# Fitting a helical minibinder to a Bacillaceae regulatory protein

How does a helix cover a surface that mixes greasy side chains, exposed strand backbone and charged groups? Burying the hydrocarbon is favorable, but any polar group buried with it needs a partner to replace the water it loses. That was the problem posed by this site on a regulatory protein from Bacillaceae. All structures and binding effects here were computed rather than measured, so read them as predictions.

Target sequence, possibly one domain of the protein: MNSYLTVKDLLQRKHFENIEVIAGKEGLSRLVKWVHVVDVTKIRNLLNGNELILSTGLAWKEDKAMFLSVVEQLIESQASGLCIEIGTYTTFLPEEIIELANEQQFPIILF

Starting binder, 75 residues: MEVTELEKQIEINFIILKFKRILKRSPKLSKKKKEELEEAIKELQDKLNKSESIHDLEELQKIAQKFYKKFIKEQ

Predicted structure:
Amino acid sequence: MNSYLTVKDLLQRKHFENIEVIAGKEGLSRLVKWVHVVDVTKIRNLLNGNELILSTGLAWKEDKAMFLSVVEQLIESQASGLCIEIGTYTTFLPEEIIELANEQQFPIILF
Amino acid sequence: MEVTELEKQIEINFIILKFKRILKRSPKLSKKKKEELEEAIKELQDKLNKSESIHDLEELQKIAQKFYKKFIKEQ
Repeated sequence: MNSYLTVKDLLQRKHFENIEVIAGKEGLSRLVKWVHVVDVTKIRNLLNGNELILSTGLAWKEDKAMFLSVVEQLIESQASGLCIEIGTYTTFLPEEIIELANEQQFPIILF
Repeated sequence: MEVTELEKQIEINFIILKFKRILKRSPKLSKKKKEELEEAIKELQDKLNKSESIHDLEELQKIAQKFYKKFIKEQ
């Protein structure tokens, strides 16, 4: 029997400590079928949909245009959300990315 | 995918994430250790993408934990 968890359900699991949902909160009910670590900038052919994506931020570092492109690709690929490790590569989200995630109900989580 | 399968995927992916952090934050890592860690990451990701059953995930979880002990705990 297949039972799917939402993004919200997964964020309550033991591996997710001190998380902050910074954008796309209405998308927390999206179903998750897969969890993947992704650190590349060309994503469109890698995903099947319903993925919760974990990232170090290495793919975009401080490049705002690349960050936006990655988020756009994730949304286009029907990923369920993006969890970003806060630290060296990502210290804040650009306003444009927050606006896009909110408009598309795509959760972005810092952890 | 079942809840237990997804939980195993989460564990495996968090181990992968820890390995990527070591590559990023360990500037004095030897070339040999760096290559071994990169190969471990690739194996875990490839096998995770090919997994089709809870048995596949159980075996991969064991492999991931073995790599974790090798690179993190050094037991």

The starting binder used mainly its first helix, which ran from target L5 and L10, past the strand carrying target V35 to V37, toward target E85. Each step modified the best design so far, called the working design.

## Step 1: I16N

The predicted outcome of I16N for engagement of the target was a loss. Binder I16, on the first helix, had rested against target V37, and the variant could not be placed reliably. A polar amide was probably a poor partner for valine.

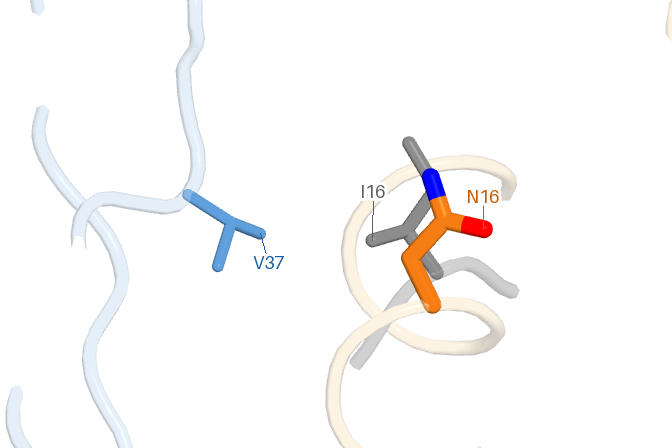
I16N beside target V37, with the old side chain gray, the new one orange and target residues blue. Throughout, dashed lines are the polar contacts of just the one model drawn; the text follows the consensus of the predictions, so the two can differ.

## Step 2: V3T

Set against the working design, V3T was indistinguishable in predicted binding and was not kept. Threonine, branched like valine, preserved the contact with target L5 near the start of the helix. Contacts from binder M1 to target W34 and binder K24 to target Y89 disappeared without evident cost.

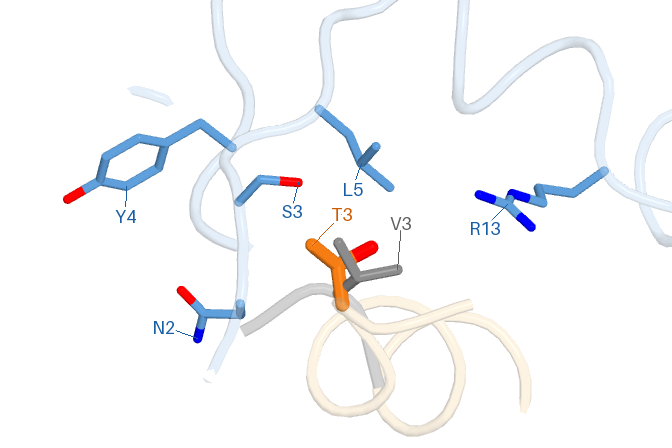
V3T with target S3, Y4, L5 and R13.

## Step 3: L6E, Q9H, F14Y, K24E

Together, L6E, Q9H, F14Y and K24E sent predicted binding downward. No dependable pose emerged, but the old contacts suggested two liabilities. Binder L6 had lain among target L5, L10 and V32, an unfriendly place for a charge, and binder K24 had paired with target E85, which glutamate could repel. Binder Q9's backbone hydrogen bond and F14's packing were also at stake, so the blame could not be assigned.

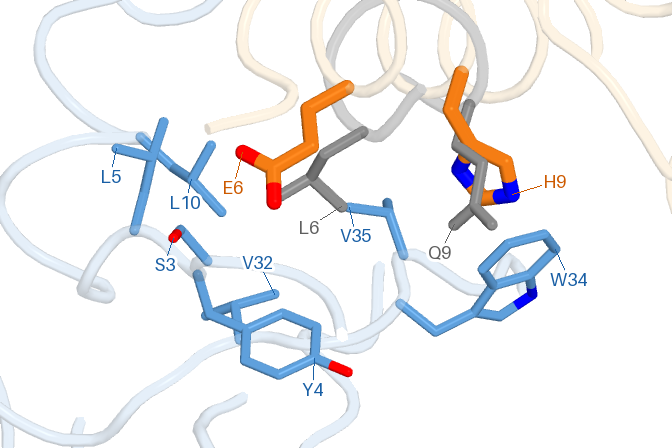
L6E and Q9H with target L5, L10, V32, W34 and V35.

## Step 4: V3Y

Put simply, V3Y was predicted to leave the binder sticking just as before. Tyrosine still touched target L5 and also reached target R13, adding a hydrogen bond. Extra contact brought no clear advantage, and valine stayed.

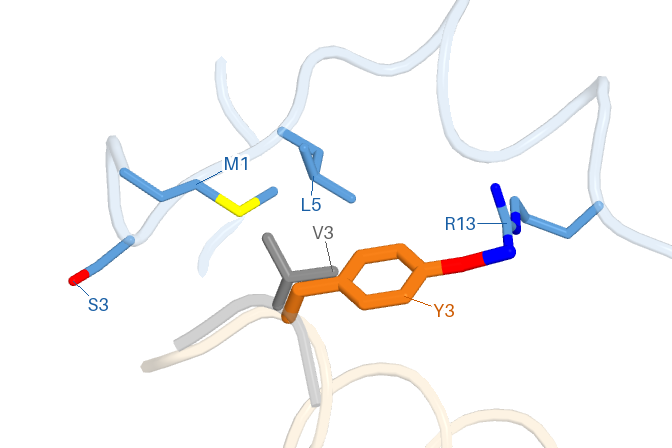
V3Y with target M1, S3, L5 and R13.

## Step 5: E7L

The bottom line on E7L was poorer predicted binding. Binder E7 had formed a salt bridge with target R13, which leucine cannot do. Losing that charge pair was the likely cause, although the variant's placement was too uncertain to inspect.

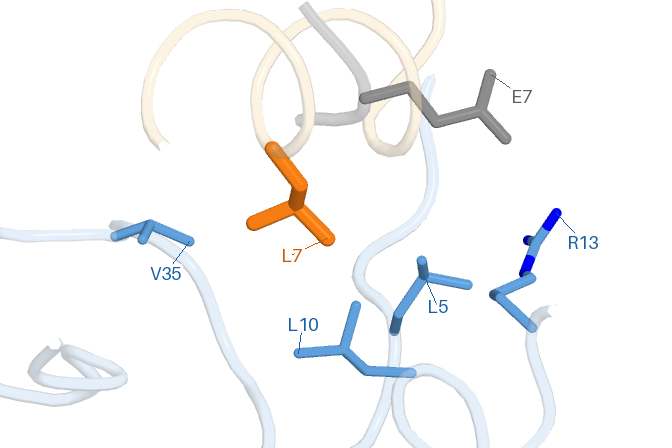
E7L with target L5, L10, R13 and V35.

## Step 6: I10V

Judged against the working design, the I10V variant's modeled hold was neither firmer nor looser. The smaller valine still met target L10, H15 and V35, and also touched F16. The position apparently tolerated a shorter aliphatic group, but the substitution was not adopted.

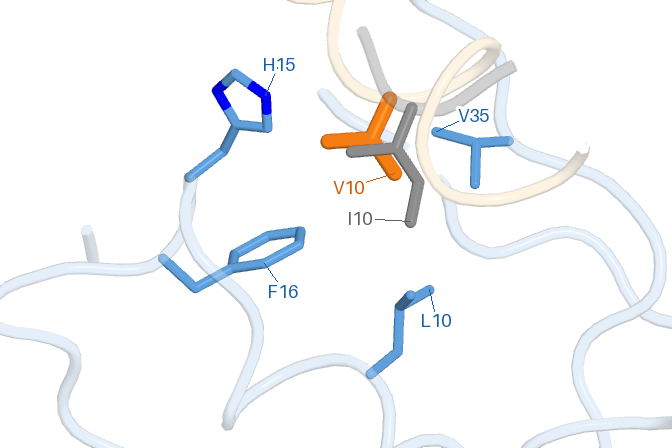
I10V with target L10, H15, F16 and V35.

## Step 7: I16V

For predicted engagement of the target, I16V brought no change, so isoleucine remained. Valine maintained the contact with target V37. Read alongside I16N, this suggested that nonpolar character mattered more here than exact size.

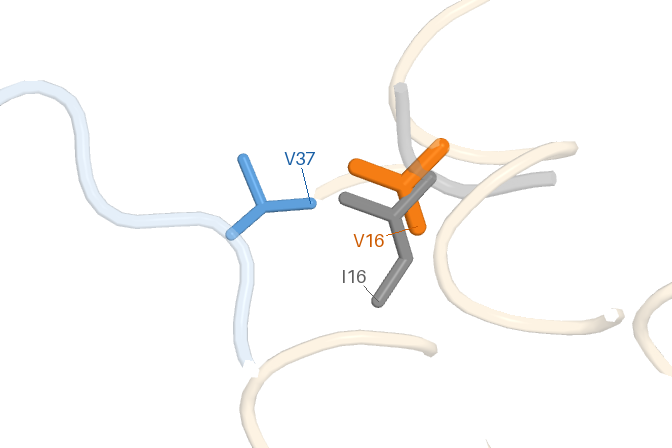
I16V beside target V37.

## Step 8: L17Y

Compared with the working design, L17Y was inferior in computed binding. Binder L17 had nestled against target V37 and F111, whereas the variant found no convincing arrangement. The rigid ring may have been too bulky, or its hydroxyl may have lacked a partner.

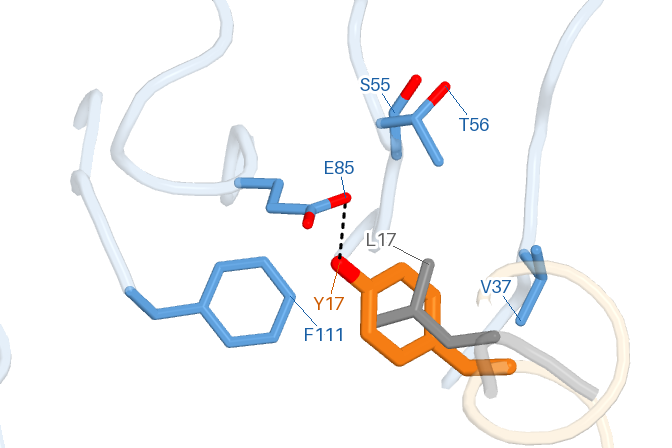
L17Y with target V37, S55, T56, E85 and F111.

## Step 9: L48Q

With L48Q, the direction of predicted binding was upward. Binder L48, on the second helix, had only grazed target V35. Glutamine hydrogen-bonded to that residue's backbone and to target H36, while also lying against the histidine. Its amide probably satisfied polar groups that leucine could not. This became the working design, with some first-helix contacts shifted in its model.

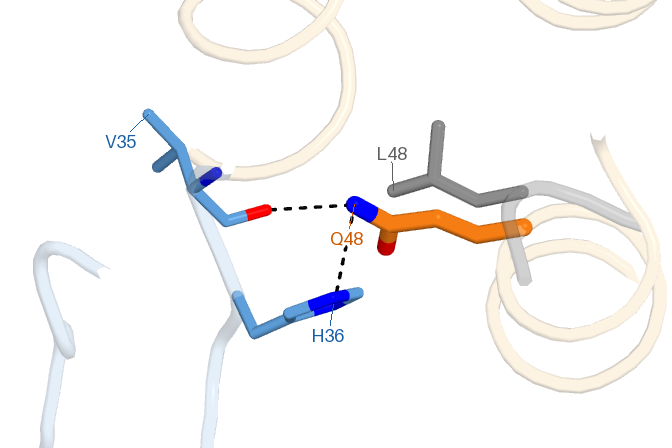
L48Q with target V35 and H36.

## Step 10: L6F, I10L, I54V

With L6F, I10L and I54V, the binder was expected to stick about as tightly as before. Binder L6 had been touching target L5 and K33, while phenylalanine met Y4, L5, L10 and V32. Binder position 10 exchanged target L10 for V35, and position 54, on the third helix, had no lasting contact either way. Binder M1 lost target W34. The set was not retained.

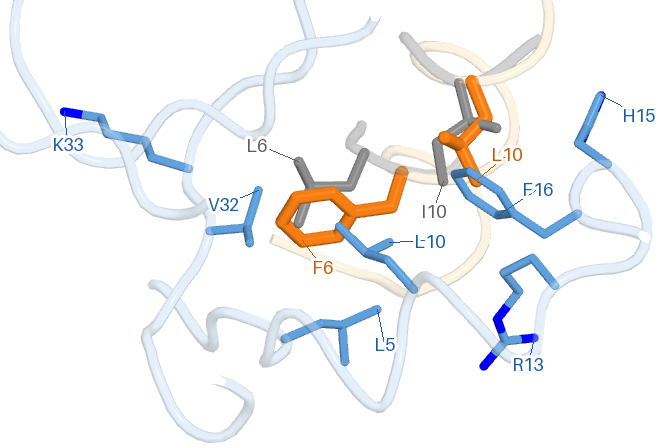
L6F and I10L with target L5, L10, R13, H15, F16 and V32.

## Step 11: E5K

E5K left predicted binding unaffected. Neither glutamate nor lysine engaged the target consistently from this first-helix position, which plausibly explained why reversing the charge mattered so little. The working design still carried only L48Q.

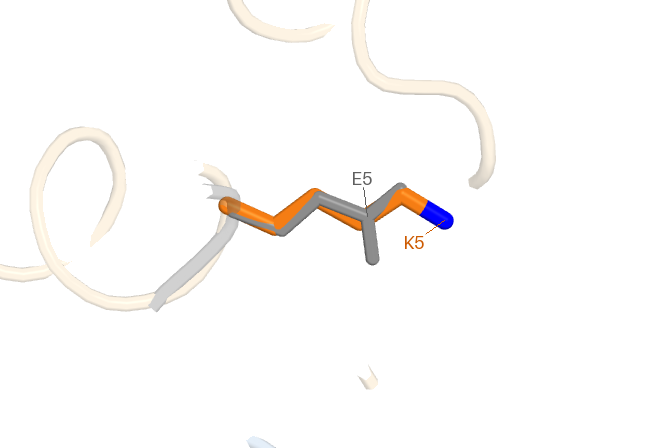
E5K, with no target residue near enough to draw.

## Step 12: L6W, N13H, F14W, L17M

The modeled hold of the L6W, N13H, F14W and L17M variant was far looser than the working design's. Binder N13 had hydrogen-bonded to the backbone of target V35 and V37, and binder F14 had fitted against target H15, F16, L54 and F111. Histidine may have broken those bonds while the tryptophans crowded the interface. Without a trustworthy pose, no single cause could be identified.

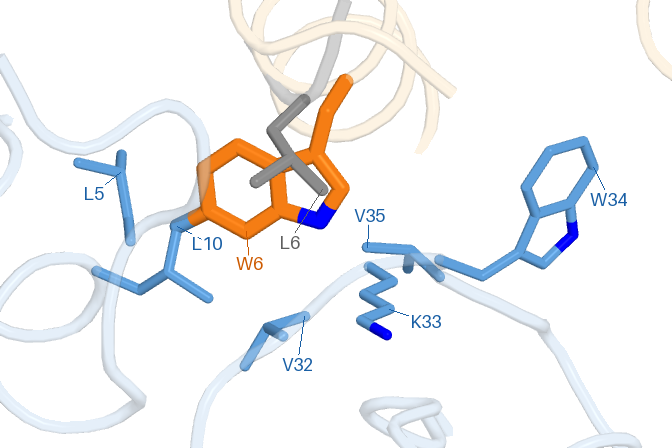
L6W with target L5, L10, V32, K33, W34 and V35.

## Step 13: N13R

N13R produced a loss in predicted engagement. Arginine kept the hydrogen bond to the target V35 backbone and added one to H36, but gave up the V37 backbone. Binder Q48 also lost its bond to target V35. The short asparagine amide seemed better shaped to bridge this strand.

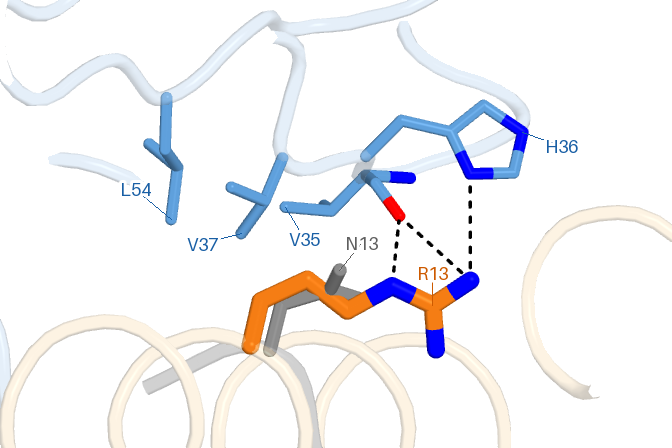
N13R with target V35, H36, V37 and L54.

## Step 14: I10V, E11S, F14H

Set against the working design, the I10V, E11S and F14H variant had inferior predicted binding. Histidine gained a hydrogen bond to the target H15 backbone but lost phenylalanine's contact with target L54. Binder position 11 only brushed target H15 either way, and I10V had been neutral earlier. Reduced hydrophobic burial at position 14 was therefore the main suspect, though it was not isolated.

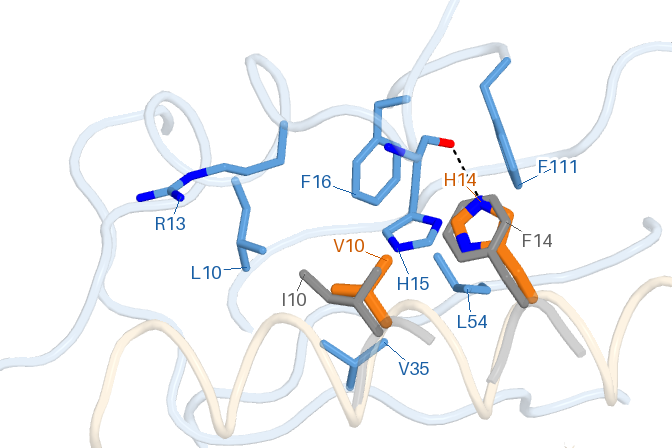
I10V and F14H with target L10, H15, F16, L54 and F111.

## Step 15: L6F, Q9L, K24N

L6F, Q9L and K24N moved predicted binding upward. Binder F6 retained target L5 and K33 and added L10, V32 and V35. Binder L9 gave up glutamine's hydrogen bonds to the target K33 and V35 backbone but stayed against W34 and V35. Binder position 24 switched from target Y89 to L58.

Broader nonpolar packing may have outweighed the lost bonds, but L6F had also appeared in a neutral set, so the credit belonged to the combination. All three joined L48Q in the working design.

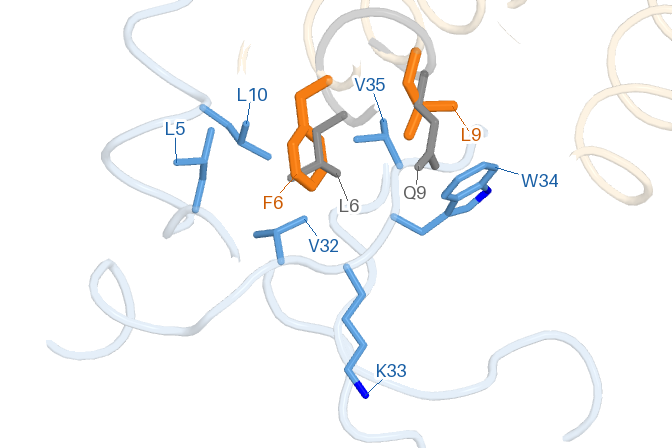
L6F and Q9L with target L5, L10, V32, K33, W34 and V35.

## Step 16: I16V, L17I, R21F, L57M

In short, I16V, L17I, R21F and L57M were predicted to make the binder stick less tightly. Phenylalanine still touched target E85 but could not replace binder R21's salt bridge. Binder position 17 lost target V37, and binder N13 lost its bond to that residue's backbone. Any of these could have contributed, whereas binder positions 16 and 57 kept their previous contacts.

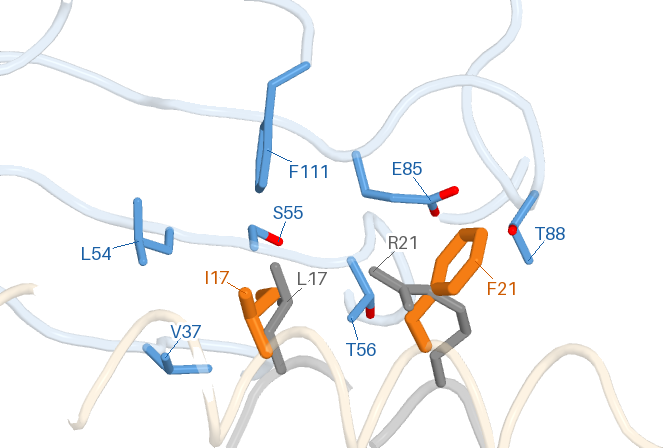
L17I and R21F with target V37, L54, T56, E85 and F111.

## Step 17: M1Y

The verdict on M1Y was poorer predicted binding. The binder's terminal methionine had leaned on target W34, while tyrosine found no stable partner, and binder F6 lost target V35. The M1 contact had vanished harmlessly in earlier steps, so its loss alone did not explain the result.

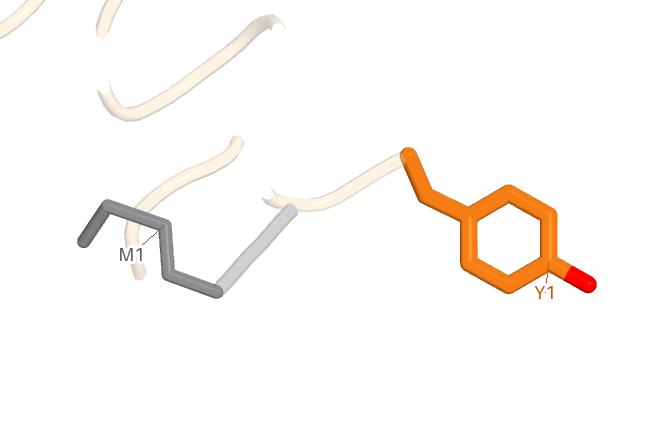
M1Y, with the old binder overlaid on the new pose and no target residue near enough to draw.

## Step 18: R25V, Q48K, L57A

Judged against the working design, R25V, Q48K and L57A gave a far looser modeled hold. Lysine still bonded to target H36 but lost glutamine's bond to the target V35 backbone. Faint contacts also vanished, from binder R25 to the region around target G87 and from binder L57 to target W34. Step 9 made Q48K a plausible culprit, without clearing the other two.

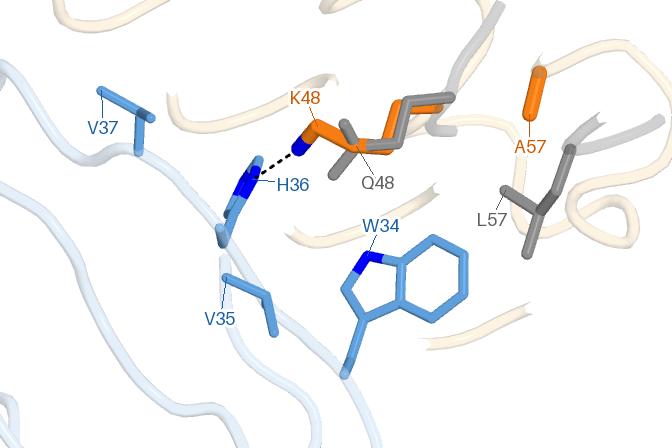
Q48K and L57A with target W34, V35, H36 and V37.

## Step 19: E2A, V3A, E5K, I10L

The predicted outcome of E2A, V3A, E5K and I10L was an improvement, and all four were kept. Binder A2 picked up target L5, while A3 only skimmed valine's former partners. Binder K5 hydrogen-bonded to the backbone of target S3 and K33 and lay against W34, which binder M1 released. Leucine at binder position 10 added target V35, and binder I54 and L57 reached target M1.

E5K alone had been neutral on an earlier working design. Its altered neighbors may have let lysine reach the target, but the individual contributions were not separated.

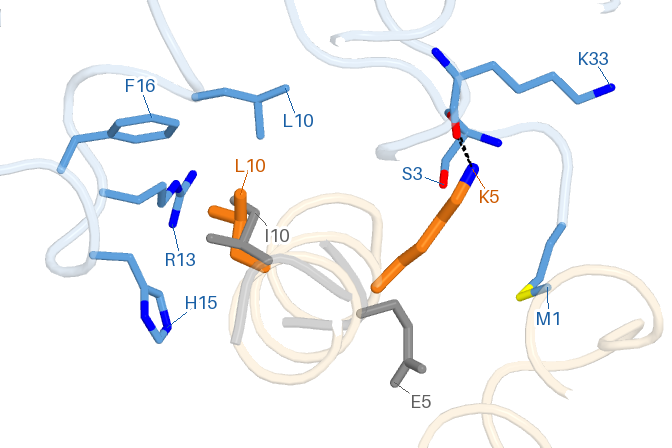
I10L and E5K with target S3, R13, H15, F16 and K33.

## The resulting design

The best design came from step 19 and carried E2A, V3A, E5K, L6F, Q9L, I10L, K24N and L48Q. Its predicted binding was far better than the starting binder's, and its interface was modeled with confidence.

Final sequence: MAATKFEKLLEINFIILKFKRILNRSPKLSKKKKEELEEAIKELQDKQNKSESIHDLEELQKIAQKFYKKFIKEQ

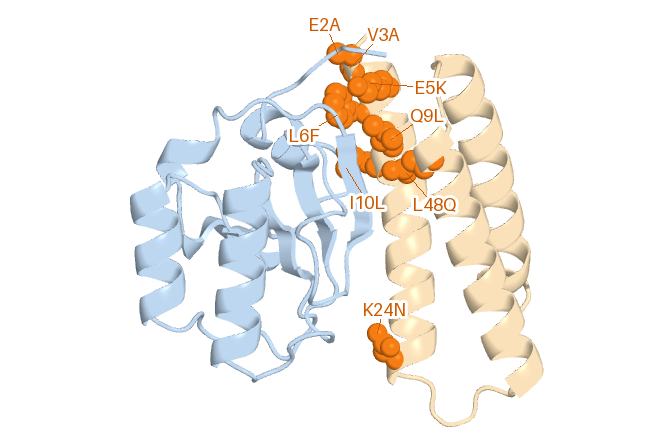
The final complex, with the target pale blue, the binder pale orange and side chains that differ from the start as orange spheres.

## What this target wanted from a binder

The predictions favored a nonpolar stripe along the binder's first helix: phenylalanine at 6 and 14, leucine at 9 and 17, and aliphatic residues at 10 and 16, where valine was tolerated. Support for F6 and L9 came only in combination. Every variant that replaced F14 or L17 fared worse, although only L17Y was tested alone.

They also favored amides facing the target's V35 to V37 strand, with binder N13 bridging its backbone and Q48 joining from the second helix. Binder K5 reached further backbone groups, but only in the final context. At the margins, the models supported an acidic residue at binder position 7 near target R13 and, less directly, arginine at 21 opposite target E85.

The predictions argued against asparagine at binder position 16, tyrosine at 1 or 17, and long cationic replacements for the amides at 13 and probably 48. They favored matching hydrocarbon to hydrocarbon while keeping those amides paired with the target's backbone.